# Mutating a nanobody against signal recognition particle 19 kDa protein

The target is the signal recognition particle 19 kDa protein from Candidatus Bathyarchaeota archaeon.

Target sequence: MDKGLAQVRRRDKIIIWPVYVDSSKTRREGRRIPLRIGVNSPRLSELIEAAERLGLEPEPNPEAAHPRTWWNKTGYILVKGKEAKSKILIGLASKIREIRLSREAPLKKKMDKGR

Starting nanobody, numbered sequentially: QVQLQESGGGLVQPGGSLRLSCAASGSIFSIFMMGWYRQVPGKERELVATITRSGRAYFADSARGRFTISRGNAKNTVYLQMNNLKPEDTAVYYCWSLDPGSIGPGTWGQGTQVTVSS

Folding the sequences together gives this model.
């Protein structure tokens, strides 16, 4: 325990890259949750909306890419959360799936009715 | 395609105020979020403030309490009111917007210089 009070004081923000929840990527490529829990090719906009709905106060950094992967300017978000990073990531993936389903709902309702 | 045009930058003394404006044009009805970022020479672009379509605002710690962000009545303009400016606020300020479904990181304006100097 270096500075005594450090472990409790914060405002620590967690960096979340879209690749962390991306089921189209391997763990070597950056995925950090199980493949079955991930979402295919999540977009920065979906990650931001999911984080907003989860109350995580997302701060987007849309021009960000690792120096070694310049073609991967997906951006990232910083979120405020006290939960384990893995639980946050699973929640974000689940919320993105909800958002995607709600955008399809009118077509599904029409299909179900008209069949 | 969205285009962004910034205005309102300039030279101001410490403690002064500036109001930045960003007008969006093009396919603007789908814009989910807009915001302001700033860049000091030799550093990466950093967040100042964002605002969602519903009006919910988020601020970097350096801006909290001194800056406000708002959208105009027409929803295609965002303003950054900067009060109690300090020399460390000197930077190029960029407007940013994000559309749903965008593959990339959104759209940037050309930037407007803000200089806080005594």
């Amino acid at each position: 325990m270096d500075k005594g009070l450090a472990q409790v004081r914060r405002r620590d923000k967690i960096i979340i890259w879209p690749v962390y929840v991306d089921s189209s990527k391997t763990r070597r490529e950056g995925r950090r949750i199980p493949l079955r829990i991930g979402v295919n090719s999540p977009r920065l906009s979906e990650l931001i909306e999911a984080a907003e709905r989860l109350g995580l106060e997302p701060e987007p950094n849309p021009e960000a890419a690792h120096p070694r992967t310049w073609w991967n300017k997906t951006g990232y978000i910083l979120v405020k959360g006290k939960e384990a990073k893995s639980k946050i990531l699973i929640g974000l993936a689940s919320k993105i799936r909800e958002i995607r389903l709600s955008r399809e709902a009118p077509l599904k309702k029409k299909m179900d009715k008209g069949r | 395609q969205v285009q962004l045009q910034e205005s309102g930058g300039g030279l101001v003394q410490p403690g002064g105020s500036l109001r930045l404006s960003c007008a969006a044009s093009g396919s603007i009805f789908s814009i989910f979020m807009m915001g302001w970022y700033r860049q000091v020479p030799g550093k990466e672009r950093e967040l100042v403030a964002t605002i969602t379509r519903s009006g919910r605002a988020y601020f970097a710690d350096s801006a909290r309490g001194r800056f406000t962000i708002s959208r105009g009545n027409a929803k295609n303009t965002v303003y950054l009111q900067m009060n109690n400016l300090k020399p460390e606020d000197t930077a190029v300020y960029y407007c940013w917007s994000l559309d749903p479904g965008s593959i990339g990181p959104g759209t940037w304006g050309q930037g407007t210089q803000v200089t806080v100097s005594s």

All structures and binding outcomes here are computed predictions, untested by experiment.

## Tyrosine in place of Gly101

The binder's Gly101, in CDR3, makes a backbone hydrogen bond to target Arg43. Set against the parent, here the starting design, the tyrosine variant is predicted to be an equivalent binder. Tyr101 only grazes Arg43, but binder Pro100 gains a backbone hydrogen bond to target Ser45, perhaps compensating. The parent stays.

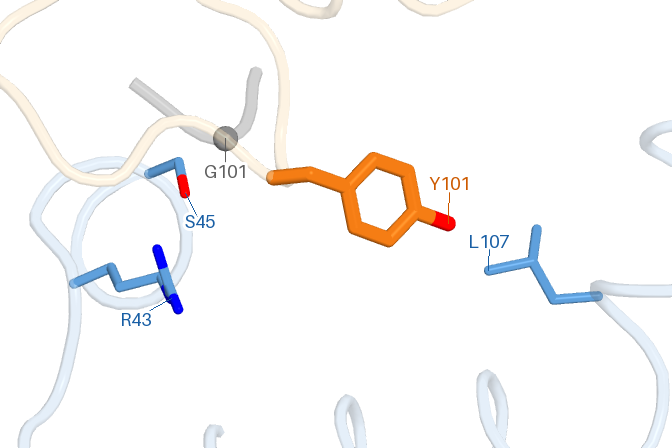
Tyrosine (orange) in place of Gly101 (gray), with target Arg43, Ser45 and Leu107 in blue. Each close-up shows one of several predicted models, with close polar atoms joined by dashes; the discussion ignores those that don't recur across predictions.

## Lysine in place of Arg56

Binder Arg56, in CDR2, forms a salt bridge with Glu52 on a target helix. The lysine variant is expected to lose affinity. Although still positive, lysine finds no lasting contact, while binder Thr52 settles against Glu52. Arginine's longer reach and forked tip probably suit this carboxylate better, and it is kept.

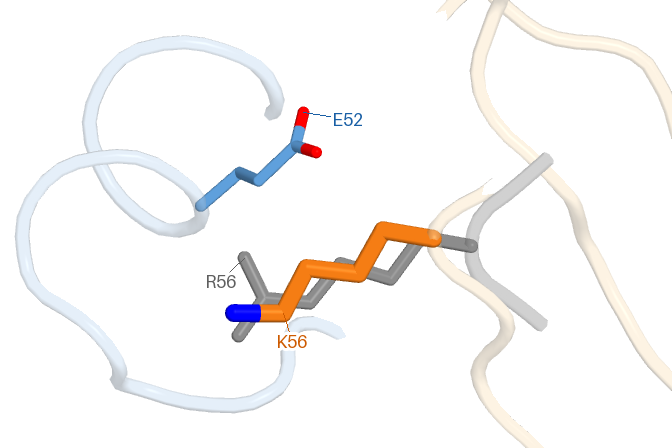
Lysine in place of Arg56, with target Glu52.

## Tryptophan in place of Arg56

The same partner of target Glu52 now becomes a large aromatic. In the model, the binder bearing tryptophan sticks far worse than the parent and is dropped. No reliable complex emerges, so lost charge and added bulk are only plausible causes.

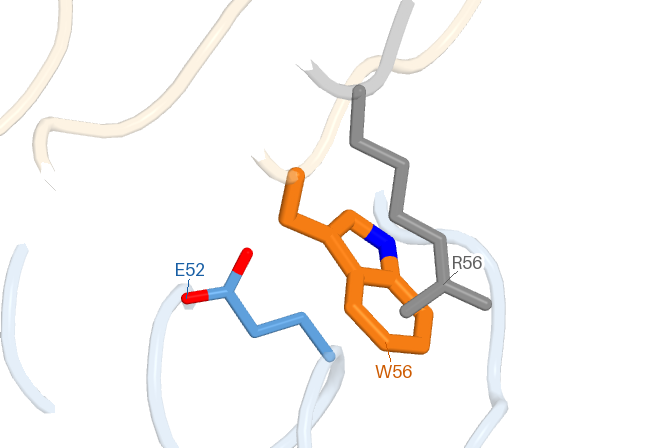
Tryptophan in place of Arg56, with target Glu52.

## Phenylalanine in place of Leu98, leucine in place of Pro105

In CDR3, Leu98 rests against target Ser45 and Ile48, and Pro105 against target Pro62. This variant is predicted to bind far worse and is discarded. It cannot be placed confidently on the target, and this pair alone cannot assign the blame.

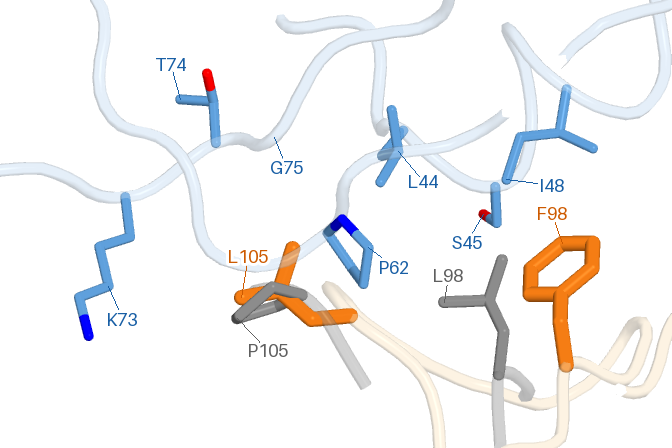
Phenylalanine in place of Leu98 and leucine in place of Pro105, with target Ser45, Ile48 and Pro62.

## Serine in place of Thr50, phenylalanine in place of Leu98

Binder Thr50, in CDR2, brushes target Pro60, while Leu98 meets the target helix. The variant's computed affinity is far lower than the parent's, so neither mutation is kept. Again there is no dependable structure, and suspicion falls on the shared phenylalanine.

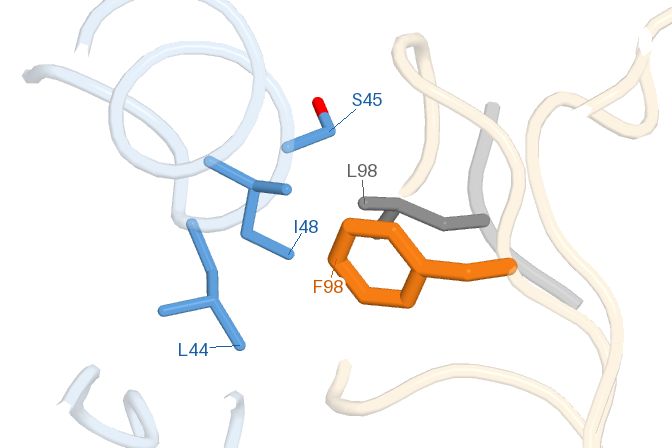
Phenylalanine in place of Leu98, with target Leu44, Ser45 and Ile48.

## Valine in place of Pro105

Binder Pro105 lies against Pro62 in a target loop. Compared with the parent, the valine variant is modelled as an equally good binder. Valine retains Pro62 and also reaches target Leu44 and Thr74, suggesting that another compact nonpolar side chain can serve. Proline stays.

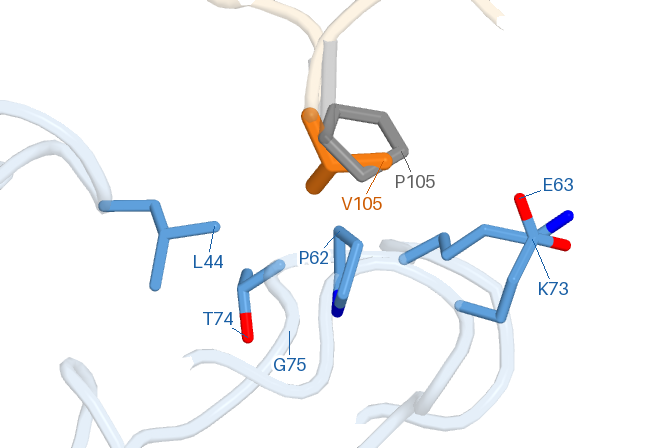
Valine in place of Pro105, with target Leu44, Pro62 and Thr74.

## Serine in place of Gly101

Binder Gly101, whose backbone bonds to target Arg43, receives a small polar side chain. The variant is expected to keep the parent's affinity. As with tyrosine, the Arg43 bond gives way to one between binder Pro100 and target Ser45, apparently an even trade. Binder Thr52 also meets target Glu52. Glycine is retained.

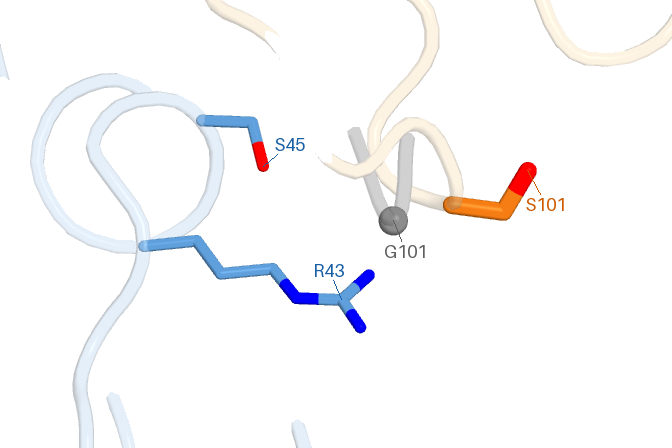
Serine in place of Gly101, with target Arg43 and Ser45.

## Phenylalanine in place of Leu98

Binder Leu98, which touches target Ser45 and Ile48, now changes alone. The binder bearing phenylalanine is predicted to stick far worse than the parent, with no trustworthy pose, and is dropped. This mutation could therefore account for both earlier losses that included it. The rigid ring is probably too large to fit against the helix.

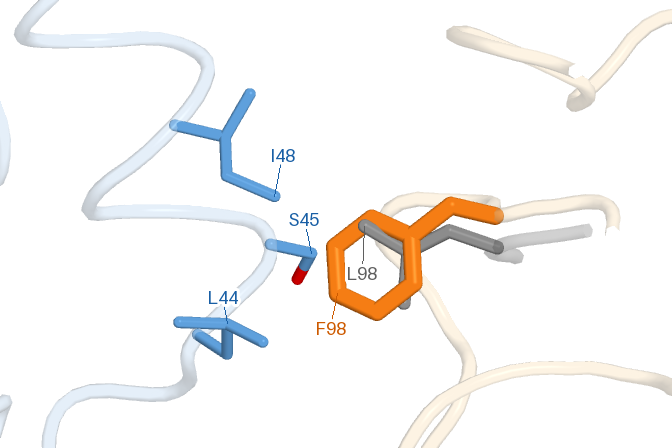
Phenylalanine in place of Leu98, beside target Leu44, Ser45 and Ile48.

## Glutamate in place of Thr52, isoleucine in place of Leu98

Binder Thr52, in CDR2, skims the target's Glu52, and Leu98 contacts target Ser45 and Ile48. The variant is predicted to bind about as well, so the parent stands.

Isoleucine keeps both contacts and adds target Leu44, while binder Phe32 and Pro100 reach target Ser45 and Arg103, respectively. The new glutamate puts a like charge against target Glu52, which loses its salt bridge to binder Arg56 and its hydrogen bond to binder Tyr58. Extra packing may offset poorer electrostatics, though neither mutation is tested alone.

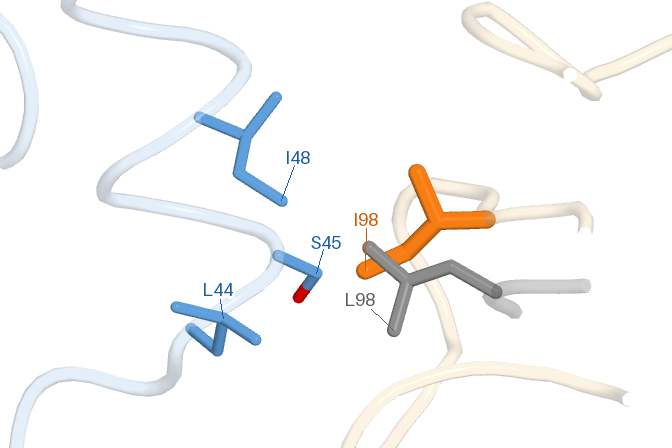
Isoleucine in place of Leu98, with target Leu44, Ser45 and Ile48.

## Methionine in place of Phe32

Binder Phe32, in CDR1, covers target Ile48 and Glu49. The methionine variant's modelled affinity is about the same as the parent's. Methionine retains only Glu49, suggesting that the ring's contact with Ile48 is dispensable. Phe32 remains.

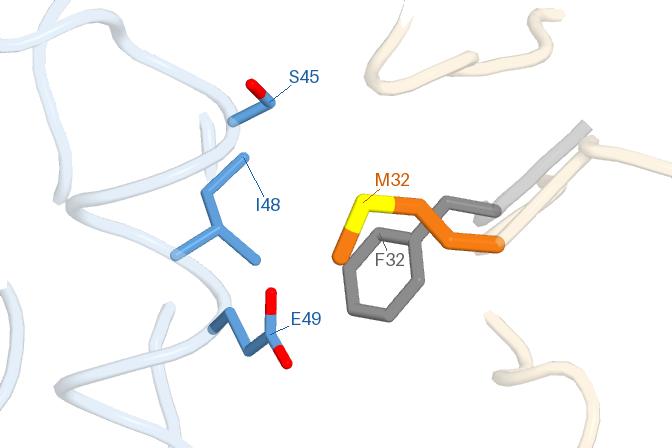
Methionine in place of Phe32, with target Ser45, Ile48 and Glu49.

## Methionine in place of Tyr58

In CDR2, Tyr58 hydrogen bonds to target Glu52 and leans on both it and Glu57. Beside the parent, the methionine variant is a comparable binder in the prediction. Methionine lies against target Pro58 and Glu59 instead, which may repay the lost contacts. The parent is unchanged.

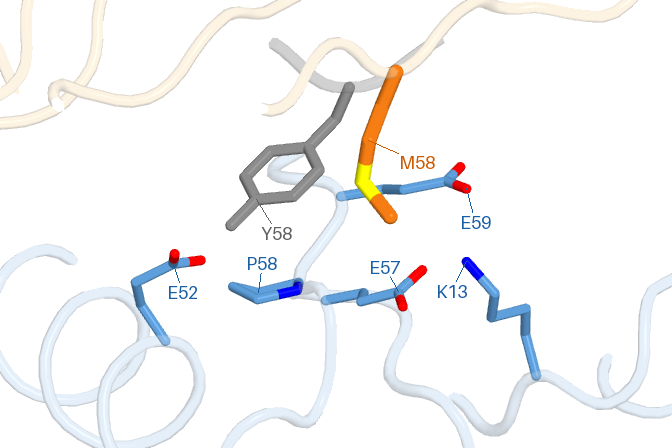
Methionine in place of Tyr58, with target Glu52, Glu57, Pro58 and Glu59.

## Asparagine in place of Pro100

Binder Pro100, in CDR3, makes only glancing contact with target Ser45 and Arg103. The asparagine variant is expected to match the parent's affinity. Its contacts are just as faint, which probably explains the tie, and it is not adopted.

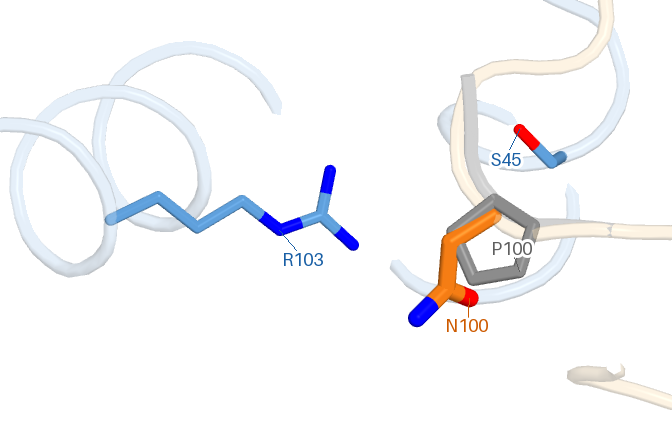
Asparagine in place of Pro100, with target Ser45 and Arg103.

## Arginine in place of Thr52

The binder's short Thr52 hardly reaches target Glu52. The binder bearing arginine is predicted to stick better and becomes the parent.

Arg52 forms a salt bridge with that glutamate, the likely source of the gain. Nearby contacts adjust too: binder Tyr58 moves its hydrogen bond from target Glu52 to Glu59, Phe32 adds target Ser45, and Thr50 closes on target Pro60.

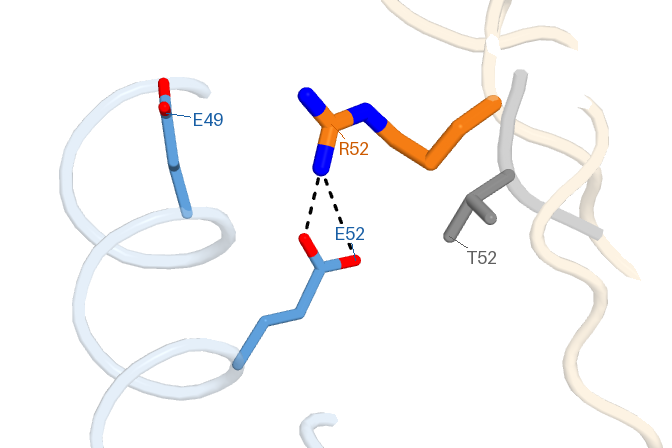
Arginine in place of Thr52, with target Glu49 and Glu52.

## Serine in place of Arg52

The new parent's Arg52 pairs with target Glu52. The serine variant is computed to bind far worse. Serine scarcely reaches the glutamate, and other contacts lapse: Phe32 with target Ser45, Arg56's packing against target Glu52, and Tyr58's bond to target Glu59. Arginine seems to steady its neighbours as well as supplying charge, and it stays.

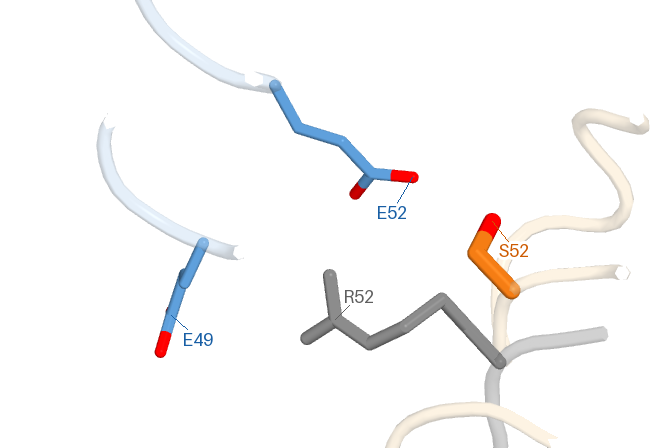
Serine in place of Arg52, with target Glu49 and Glu52.

## Tyrosines in place of Arg56 and Pro105

Binder Arg56 lies along target Glu52 and forms a salt bridge with it, while Pro105 now touches target Pro62, Lys73 and Thr74. The variant's predicted affinity is lower than the parent's, so it is set aside.

Tyr56 keeps the packing without the salt bridge, Tyr105 misses Thr74, and binder Thr50 leaves target Pro60. A cost from the lost bridge would fit the earlier Arg56 variants, but either mutation could contribute.

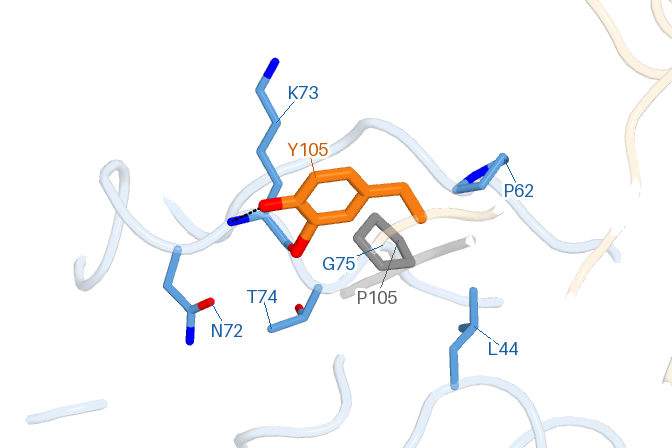
Tyrosine in place of Pro105, with target Pro62, Lys73 and Thr74.

## Glutamate in place of Pro100, proline in place of Ile103

In the parent's CDR3, Pro100 lightly touches target Arg43 and Ser45, and Ile103 grazes that same arginine. Set against the parent, this variant is predicted to be a stronger binder, and both mutations are kept.

Glu100 makes a backbone hydrogen bond to target Ser45 and a salt bridge with target Arg103, whereas binder Pro103 remains peripheral. The contacts point toward glutamate, but proline may help shape the loop, so the credit belongs to the pair.

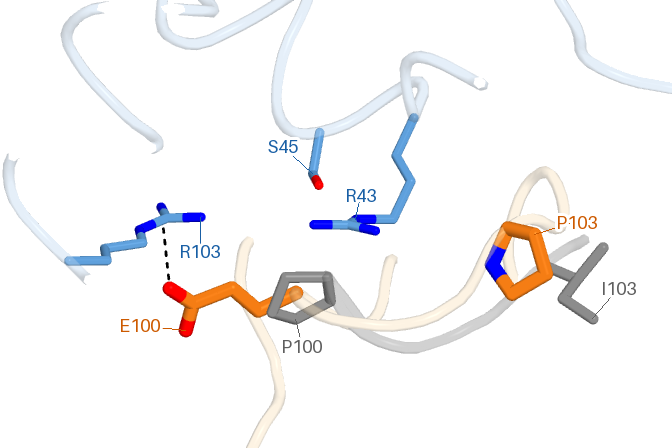
Glutamate in place of Pro100 and proline in place of Ile103, with target Arg43, Ser45 and Arg103.

## What this target wants from a binder

The best design carries Arg52, Glu100 and Pro103. It has a confidently modelled interface and is predicted to bind far better than the starting nanobody.

Final sequence: QVQLQESGGGLVQPGGSLRLSCAASGSIFSIFMMGWYRQVPGKERELVATIRRSGRAYFADSARGRFTISRGNAKNTVYLQMNNLKPEDTAVYYCWSLDEGSPGPGTWGQGTQVTVSS

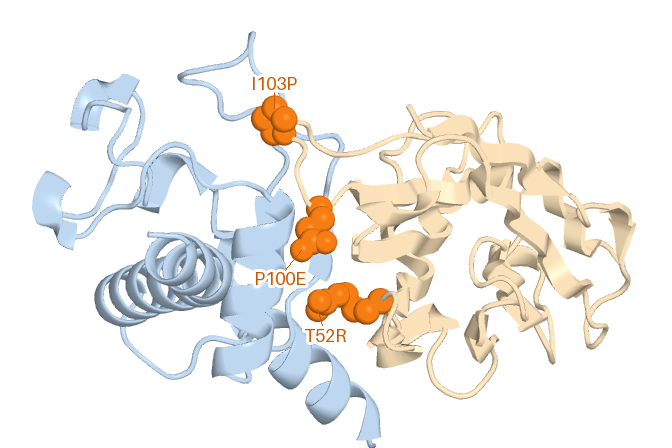
The final complex, with the target pale blue, the binder pale orange and the mutated side chains as orange spheres.

The predictions favor arginines at binder positions 52 and 56, facing target Glu52, although only Arg52 retains a salt bridge in the final model. They also favor glutamate at 100, facing target Arg103, together with proline at 103.

For packing, they favor a branched aliphatic residue at binder position 98 against the target helix, and compact proline or valine at 105. Binder Tyr37, Trp96 and Trp108 engage the target stretch from Pro60 to Glu63, but no variant tests them. Binder positions 32 and 58 tolerate methionine, and 101 tolerates serine or tyrosine.

The predictions argue against phenylalanine at 98, serine in place of Arg52, and replacing Arg56, even with lysine.